# Designing a minibinder against a bacterial GIY-YIG domain protein

The target is a bacterial GIY-YIG domain-containing protein.

Target sequence: MNNTMIEYNEGSHIYYVYIITNKYRSTYYIGITNNLSIRLQQHKENIEKGIKTFASKYNIEFLVYYEKFTWVQLAIAREKELKGWRREKKLDLIKSFNDNFEFLNNRFVKDNAIPPVSE

Starting binder sequence: EEDFSDGDPSELAYARQEYRVFLEIRKALGKPPVNKDEWVKESDKSYDELEKLLGRPVTPREYYEWLLEKTDNPKAKAAIRIMLQ

All structures and binding effects described here are computed, not measured, and may be mistaken.

## 1. Pro60 to Asp

The first candidate changes Pro60 to Asp in the binder's third helix, where the proline rests against target Arg25 and Ser26. Predicted affinity decreases, and the change is dropped. No reliable bound structure emerges, so the cause is uncertain.

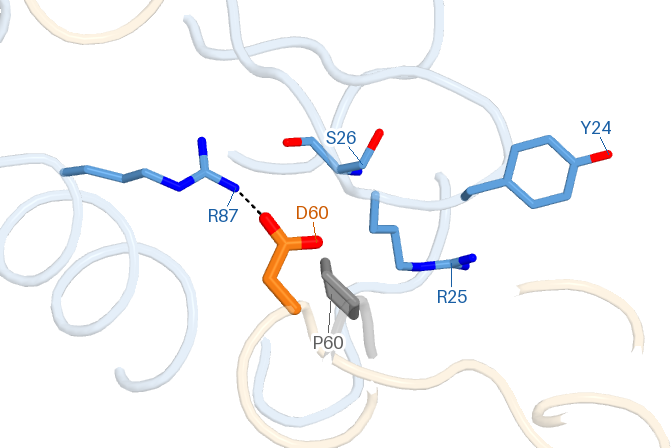
Pro60 to Asp near target Arg25 and Ser26, with the old side chain gray, the new one orange and target residues blue. In every panel, a dashed line is a polar contact in that particular model; a bond that most other predictions lack is treated as absent in the text.

## 2. Glu11 to Pro

Glu11, in the binder's first helix, hydrogen-bonds to the backbone of target Tyr28, packs against Tyr28, Phe54 and Arg87, and forms salt bridges with Arg87 and Lys90. With proline here, computed binding goes down sharply and the complex cannot be modelled confidently. Losing the carboxylate probably dismantles this network, and proline may also distort the helix.

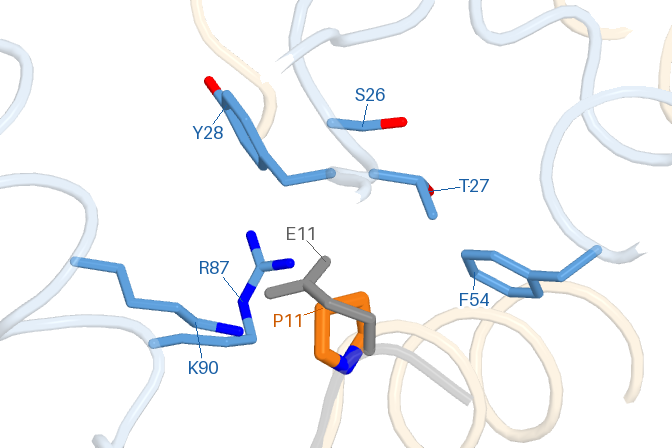
Glu11 to Pro, overlaid on the earlier pose, near target Tyr28, Phe54, Arg87 and Lys90.

## 3. Ser5 to Gly and Pro60 to Ser

Binder Ser5, a loop residue without steady target contact, becomes glycine, while Pro60, against target Arg25 and Ser26, becomes serine. Computed binding goes down, so the starting design remains the parent sequence. The pose is uncertain, and neither change can be blamed individually.

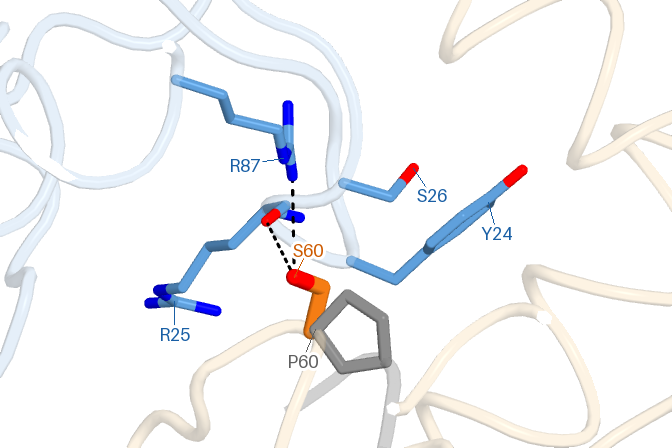
Pro60 to Ser near target Tyr24, Arg25, Ser26 and Arg87.

## 4. Ser43 to Arg and Asp44 to Asn

Both changes lie in the binder's second helix, where Ser43 grazes target Tyr24 and Asp44 packs against it. Predicted affinity increases greatly, and this candidate becomes the parent sequence.

Arg43 lightly reaches target Asn22, Ser26, Thr27 and Tyr58, while Asn44 keeps the Tyr24 contact and hydrogen-bonds to Asn59. Binder Val40 now packs against target Tyr58, and binder Asp48 against Tyr24. The pair seems to seat the helix better against a polar loop, though the credit cannot be divided.

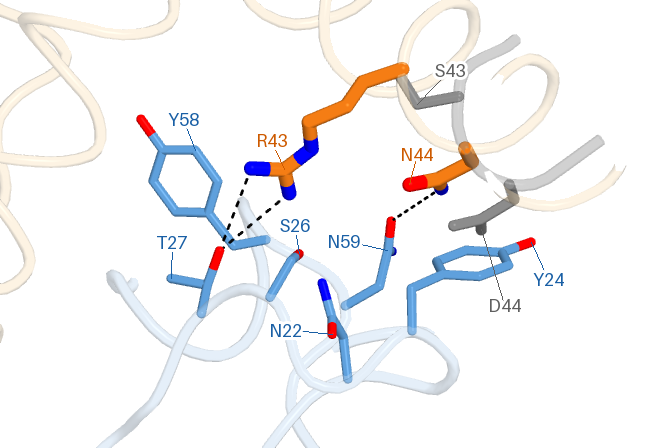
Ser43 to Arg and Asp44 to Asn near target Tyr24, Ser26, Thr27, Tyr58 and Asn59.

## 5. Asp6 to Tyr

In the binder's opening loop, Asp6 touches target Thr53 and Phe54 and hydrogen-bonds to the Phe54 backbone. Changing it to tyrosine decreases predicted affinity. The ring finds no lasting contact, and binder Phe4 loses target Thr53 and Lys57, suggesting that the small polar residue helps position the loop.

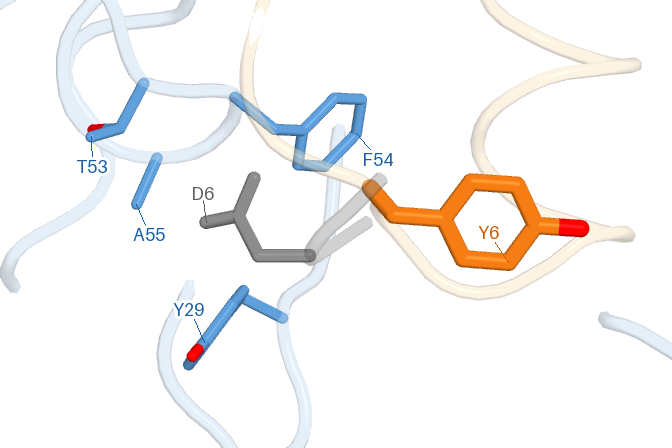
Asp6 to Tyr near target Tyr29, Thr53, Phe54 and Ala55.

## 6. Glu51 to Tyr

Glu51, in the binder's second helix, leans on target Tyr24. With tyrosine in its place, computed binding is essentially unchanged, and the parent sequence stays. Tyr51 makes no steady contact, while binder Asp6 gains a hydrogen bond to the backbone of target Ala55. The glutamate's contact appears dispensable.

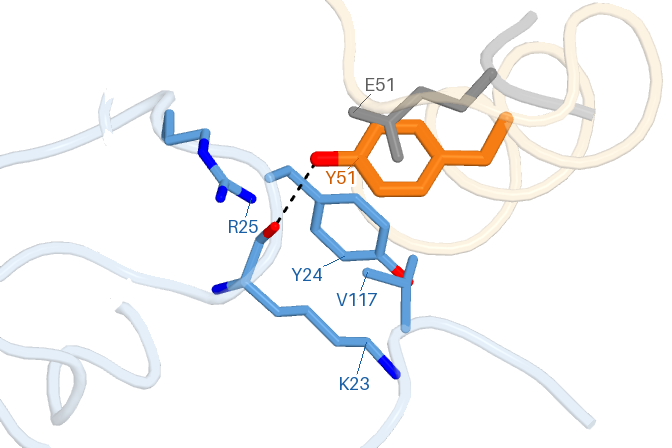
Glu51 to Tyr near target Lys23, Tyr24 and Arg25.

## 7. Arg43 to Leu

Leucine replaces binder Arg43, which brushes target Asn22, Ser26, Thr27 and Tyr58. Computed binding goes down steeply. Leu43 has no steady partner, and binder Val40 leaves target Tyr58, although binder Tyr14 gains contact with Ser26. Arginine's reach and polar tip may matter more than its light contacts suggest.

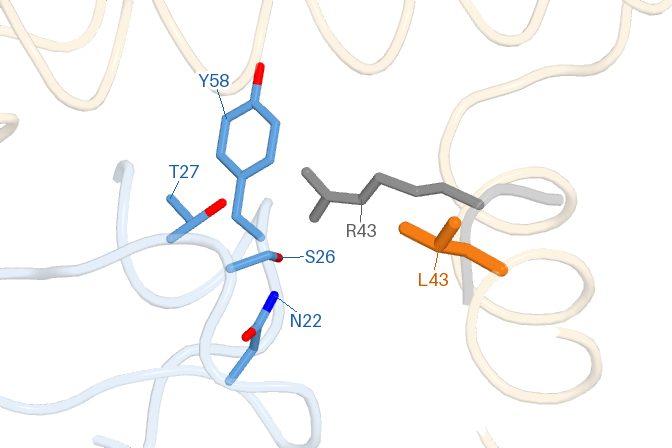
Arg43 to Leu near target Asn22, Ser26, Thr27 and Tyr58.

## 8. Glu2 to Gln

This candidate neutralizes Glu2, which lies in the binder's opening loop without a consistent target partner. Predicted affinity holds level, and the change is not kept. Gln2 is equally unengaged, so the charge seems to matter little in this parent sequence.

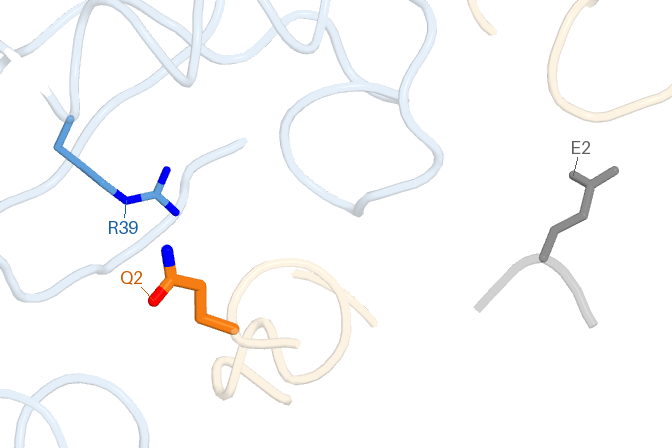
Glu2 to Gln near target Arg39, with the old binder overlaid on the new pose.

## 9. Arg43 to Trp

Binder Arg43, in light contact with target Asn22, Ser26, Thr27 and Tyr58, now becomes tryptophan. A large decrease in predicted affinity follows. The indole packs against target Tyr24 and Ser26, but binder Val40 again loses Tyr58. Added packing apparently cannot substitute for a flexible, charged side chain here.

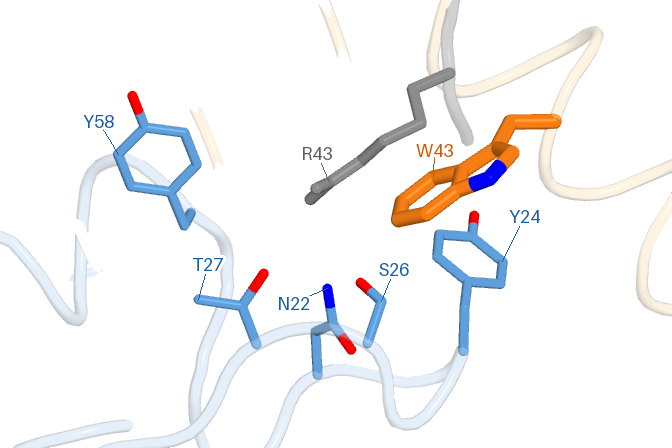
Arg43 to Trp near target Asn22, Tyr24, Ser26, Thr27 and Tyr58.

## 10. Leu12 to Phe

Leu12, in the binder's first helix, packs against target Phe54. When it becomes phenylalanine, computed binding goes down. Phe12 still meets Phe54, but three binder contacts disappear: Phe4 with target Lys52, Asp6 with Phe54, and the Asp37 salt bridge to Lys57. The larger ring may push its neighbours out of position.

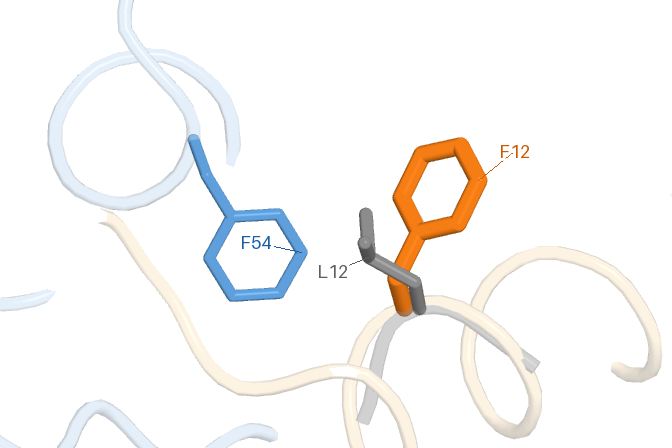
Leu12 to Phe beside target Phe54.

## 11. Arg43 to Phe

Phenylalanine takes the place of binder Arg43 at the edge of target Asn22, Ser26, Thr27 and Tyr58. Predicted affinity decreases markedly. Phe43 makes no stable contact, binder Val40 loses target Tyr58, and binder Asp48 loses a hydrogen bond to Tyr24. Binder Phe4 also exchanges target Lys52 for Tyr58. Together with leucine and tryptophan, this suggests that the site disfavors hydrophobic side chains.

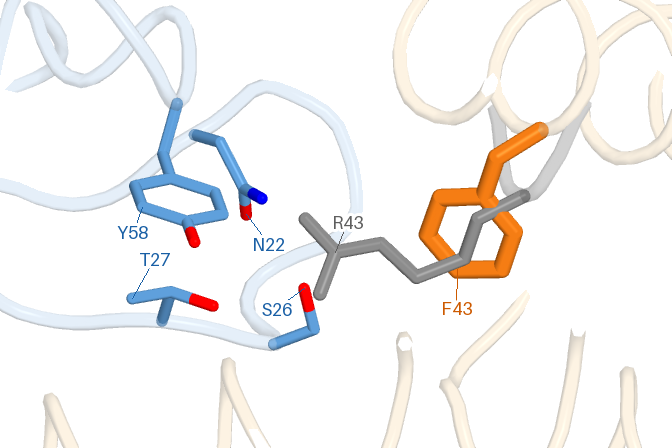
Arg43 to Phe near target Asn22, Ser26, Thr27 and Tyr58.

## 12. Tyr14 to Gln

Tyr14, in the binder's first helix, lies against target Arg87. Changing it to glutamine leaves computed binding about where it was, and tyrosine is retained. Gln14 also packs against Arg87, so this contact does not seem to require a ring.

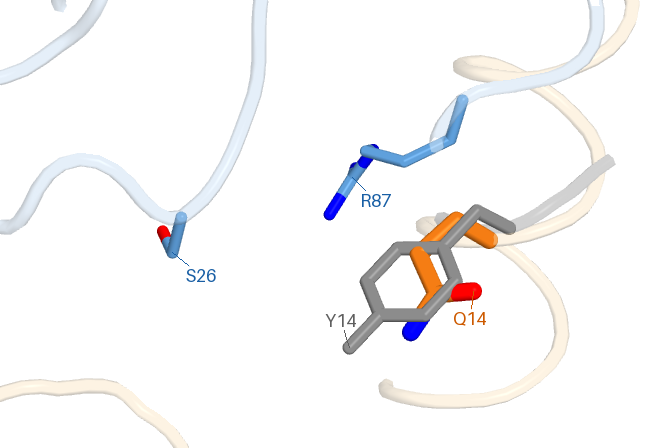
Tyr14 to Gln near target Ser26 and Arg87.

## 13. Gly7 to Ala

Gly7, in the binder's opening loop, only skims target Phe54. With alanine here, predicted affinity increases, and the change enters the parent sequence.

The added methyl packs against Phe54, and the loop's contacts rearrange. Binder Asp3 forms a backbone-to-backbone hydrogen bond with target Lys52, binder Phe4 moves from Lys52 to Tyr58, and binder Asp6 trades its Phe54 contacts for a hydrogen bond to Tyr29. Alanine plausibly fills a small gap while restraining a flexible backbone.

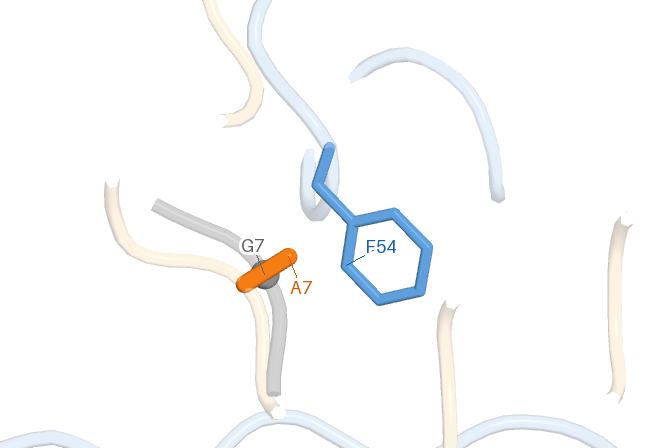
Gly7 to Ala beside target Phe54.

## 14. Glu11 to Asp and Tyr47 to Leu

Binder Glu11, which hydrogen-bonds to the target Tyr28 backbone, packs against Tyr28, Phe54 and Arg87, and pairs with Arg87's charge, is shortened to aspartate. Tyr47, in the second helix against target Tyr24 and Ser26, becomes leucine. Computed binding goes down substantially, with no dependable pose. Aspartate may be too short to reach glutamate's partners, but the loss of the tyrosine ring could also be responsible.

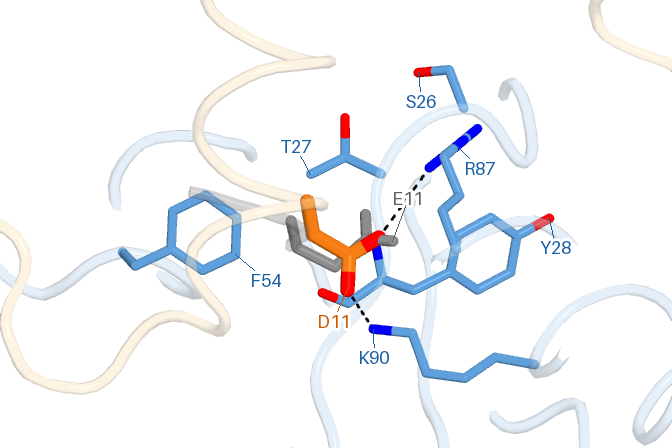
Glu11 to Asp near target Tyr28, Phe54, Arg87 and Lys90.

## 15. Leu12 to Ile

Binder Leu12, against target Phe54, is exchanged for its isomer isoleucine. Predicted affinity barely moves, and leucine stays. Ile12 preserves the contact, binder Ala15 also reaches Phe54, and binder Asp8 loses target Ile30. The position seems to accept either aliphatic shape more readily than a phenyl ring.

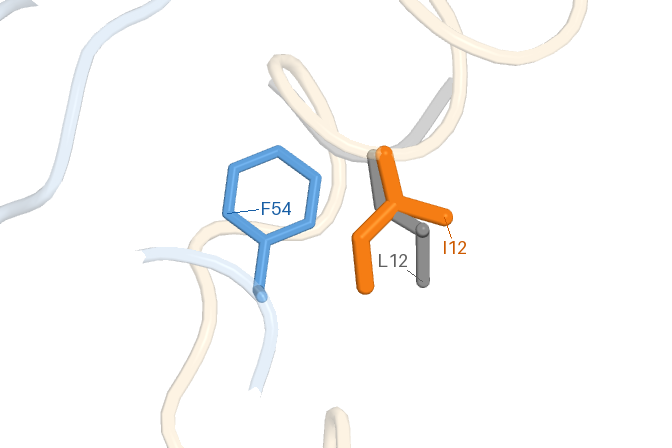
Leu12 to Ile beside target Phe54.

## 16. Ile82 to Val

Ile82, in the binder's fourth helix, has no steady contact with the target. Trimming it to valine makes no appreciable difference to computed binding, and the parent sequence stands. Val82 likewise lies away from the interface, which probably explains the tolerance.

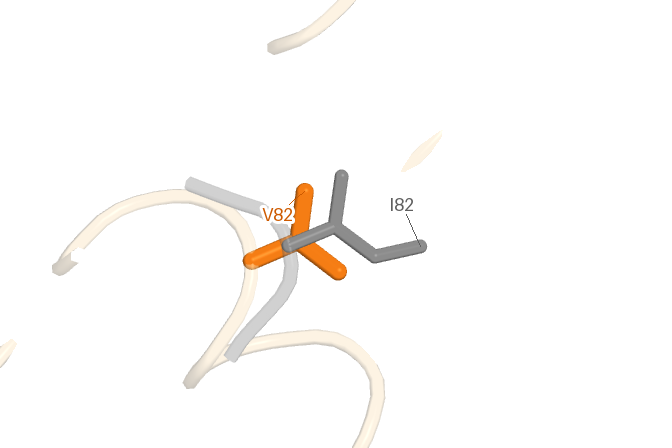
Ile82 to Val, with no target residue close enough to be drawn.

## 17. Pro60 to Ser

Binder Pro60, which in the present parent sequence rests on target Ser26, changes to serine on its own. Computed binding goes up, and the change is kept.

Ser60 only grazes target Arg25, Ser26 and Arg87, but binder Arg43 gains a hydrogen bond to Ser26. Binder Phe4 loses target Tyr58, and binder Asp48 loses its salt bridge to Lys23. Serine may give Arg43 room to settle. Candidate 3 lacked that arginine and also carried Ser5 to Gly, and either difference could explain its opposite result.

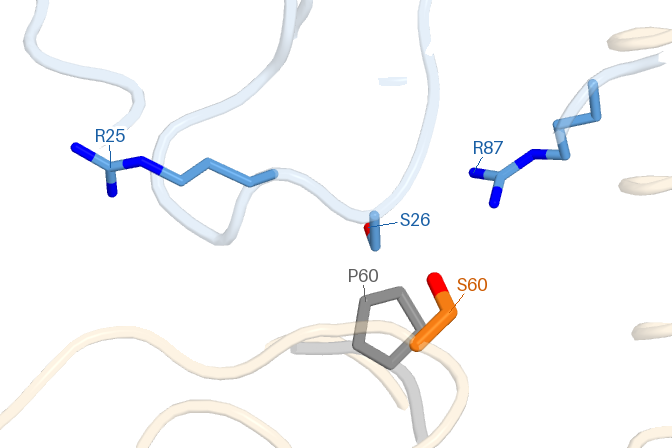
Pro60 to Ser near target Arg25, Ser26 and Arg87.

## What the target wants from a binder

The best design is candidate 17, which combines Gly7 to Ala, Ser43 to Arg, Asp44 to Asn and Pro60 to Ser. Its interface is modelled with confidence, and its predicted affinity is far above that of the starting design.

Final binder sequence: EEDFSDADPSELAYARQEYRVFLEIRKALGKPPVNKDEWVKERNKSYDELEKLLGRPVTSREYYEWLLEKTDNPKAKAAIRIMLQ

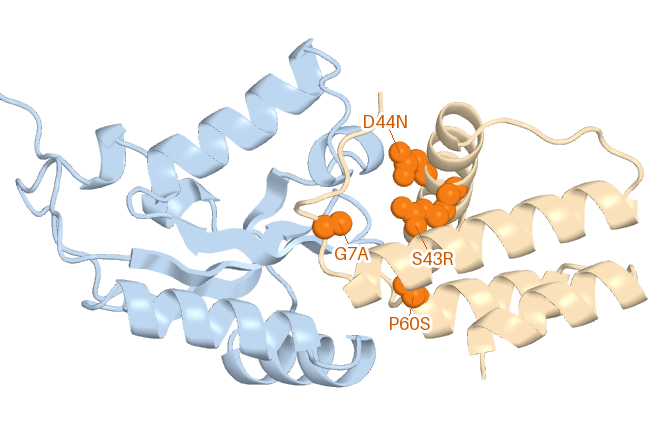
The final complex, with the target pale blue, the binder pale orange and the side chains that differ from the start as orange spheres.

The predictions favor a binder that holds two patches. Around target Phe54, they favor alanine at binder position 7, leucine or isoleucine at 12, and aspartate at 6, with glutamate at 11 reaching the target's Tyr28 backbone and Arg87.

Along the target loop from Asn22 to Thr27, they favor arginine at binder position 43, hydrogen-bonded to Ser26 and Thr27, with serine at 60 alongside it. Binder Asn44 bonds to target Asn59 and joins binder Tyr47 against Tyr24, although neither is tested alone. Binder Trp39 and Val40 cover target Tyr58 in the model.

Binder positions 2, 14, 51 and 82 tolerate the changes tried. The predictions argue most strongly against hydrophobic residues at 43, proline at 11, and Asp11 combined with Leu47. They also disfavor aromatic bulk at 6 or 12 and, in the starting design, aspartate at 60.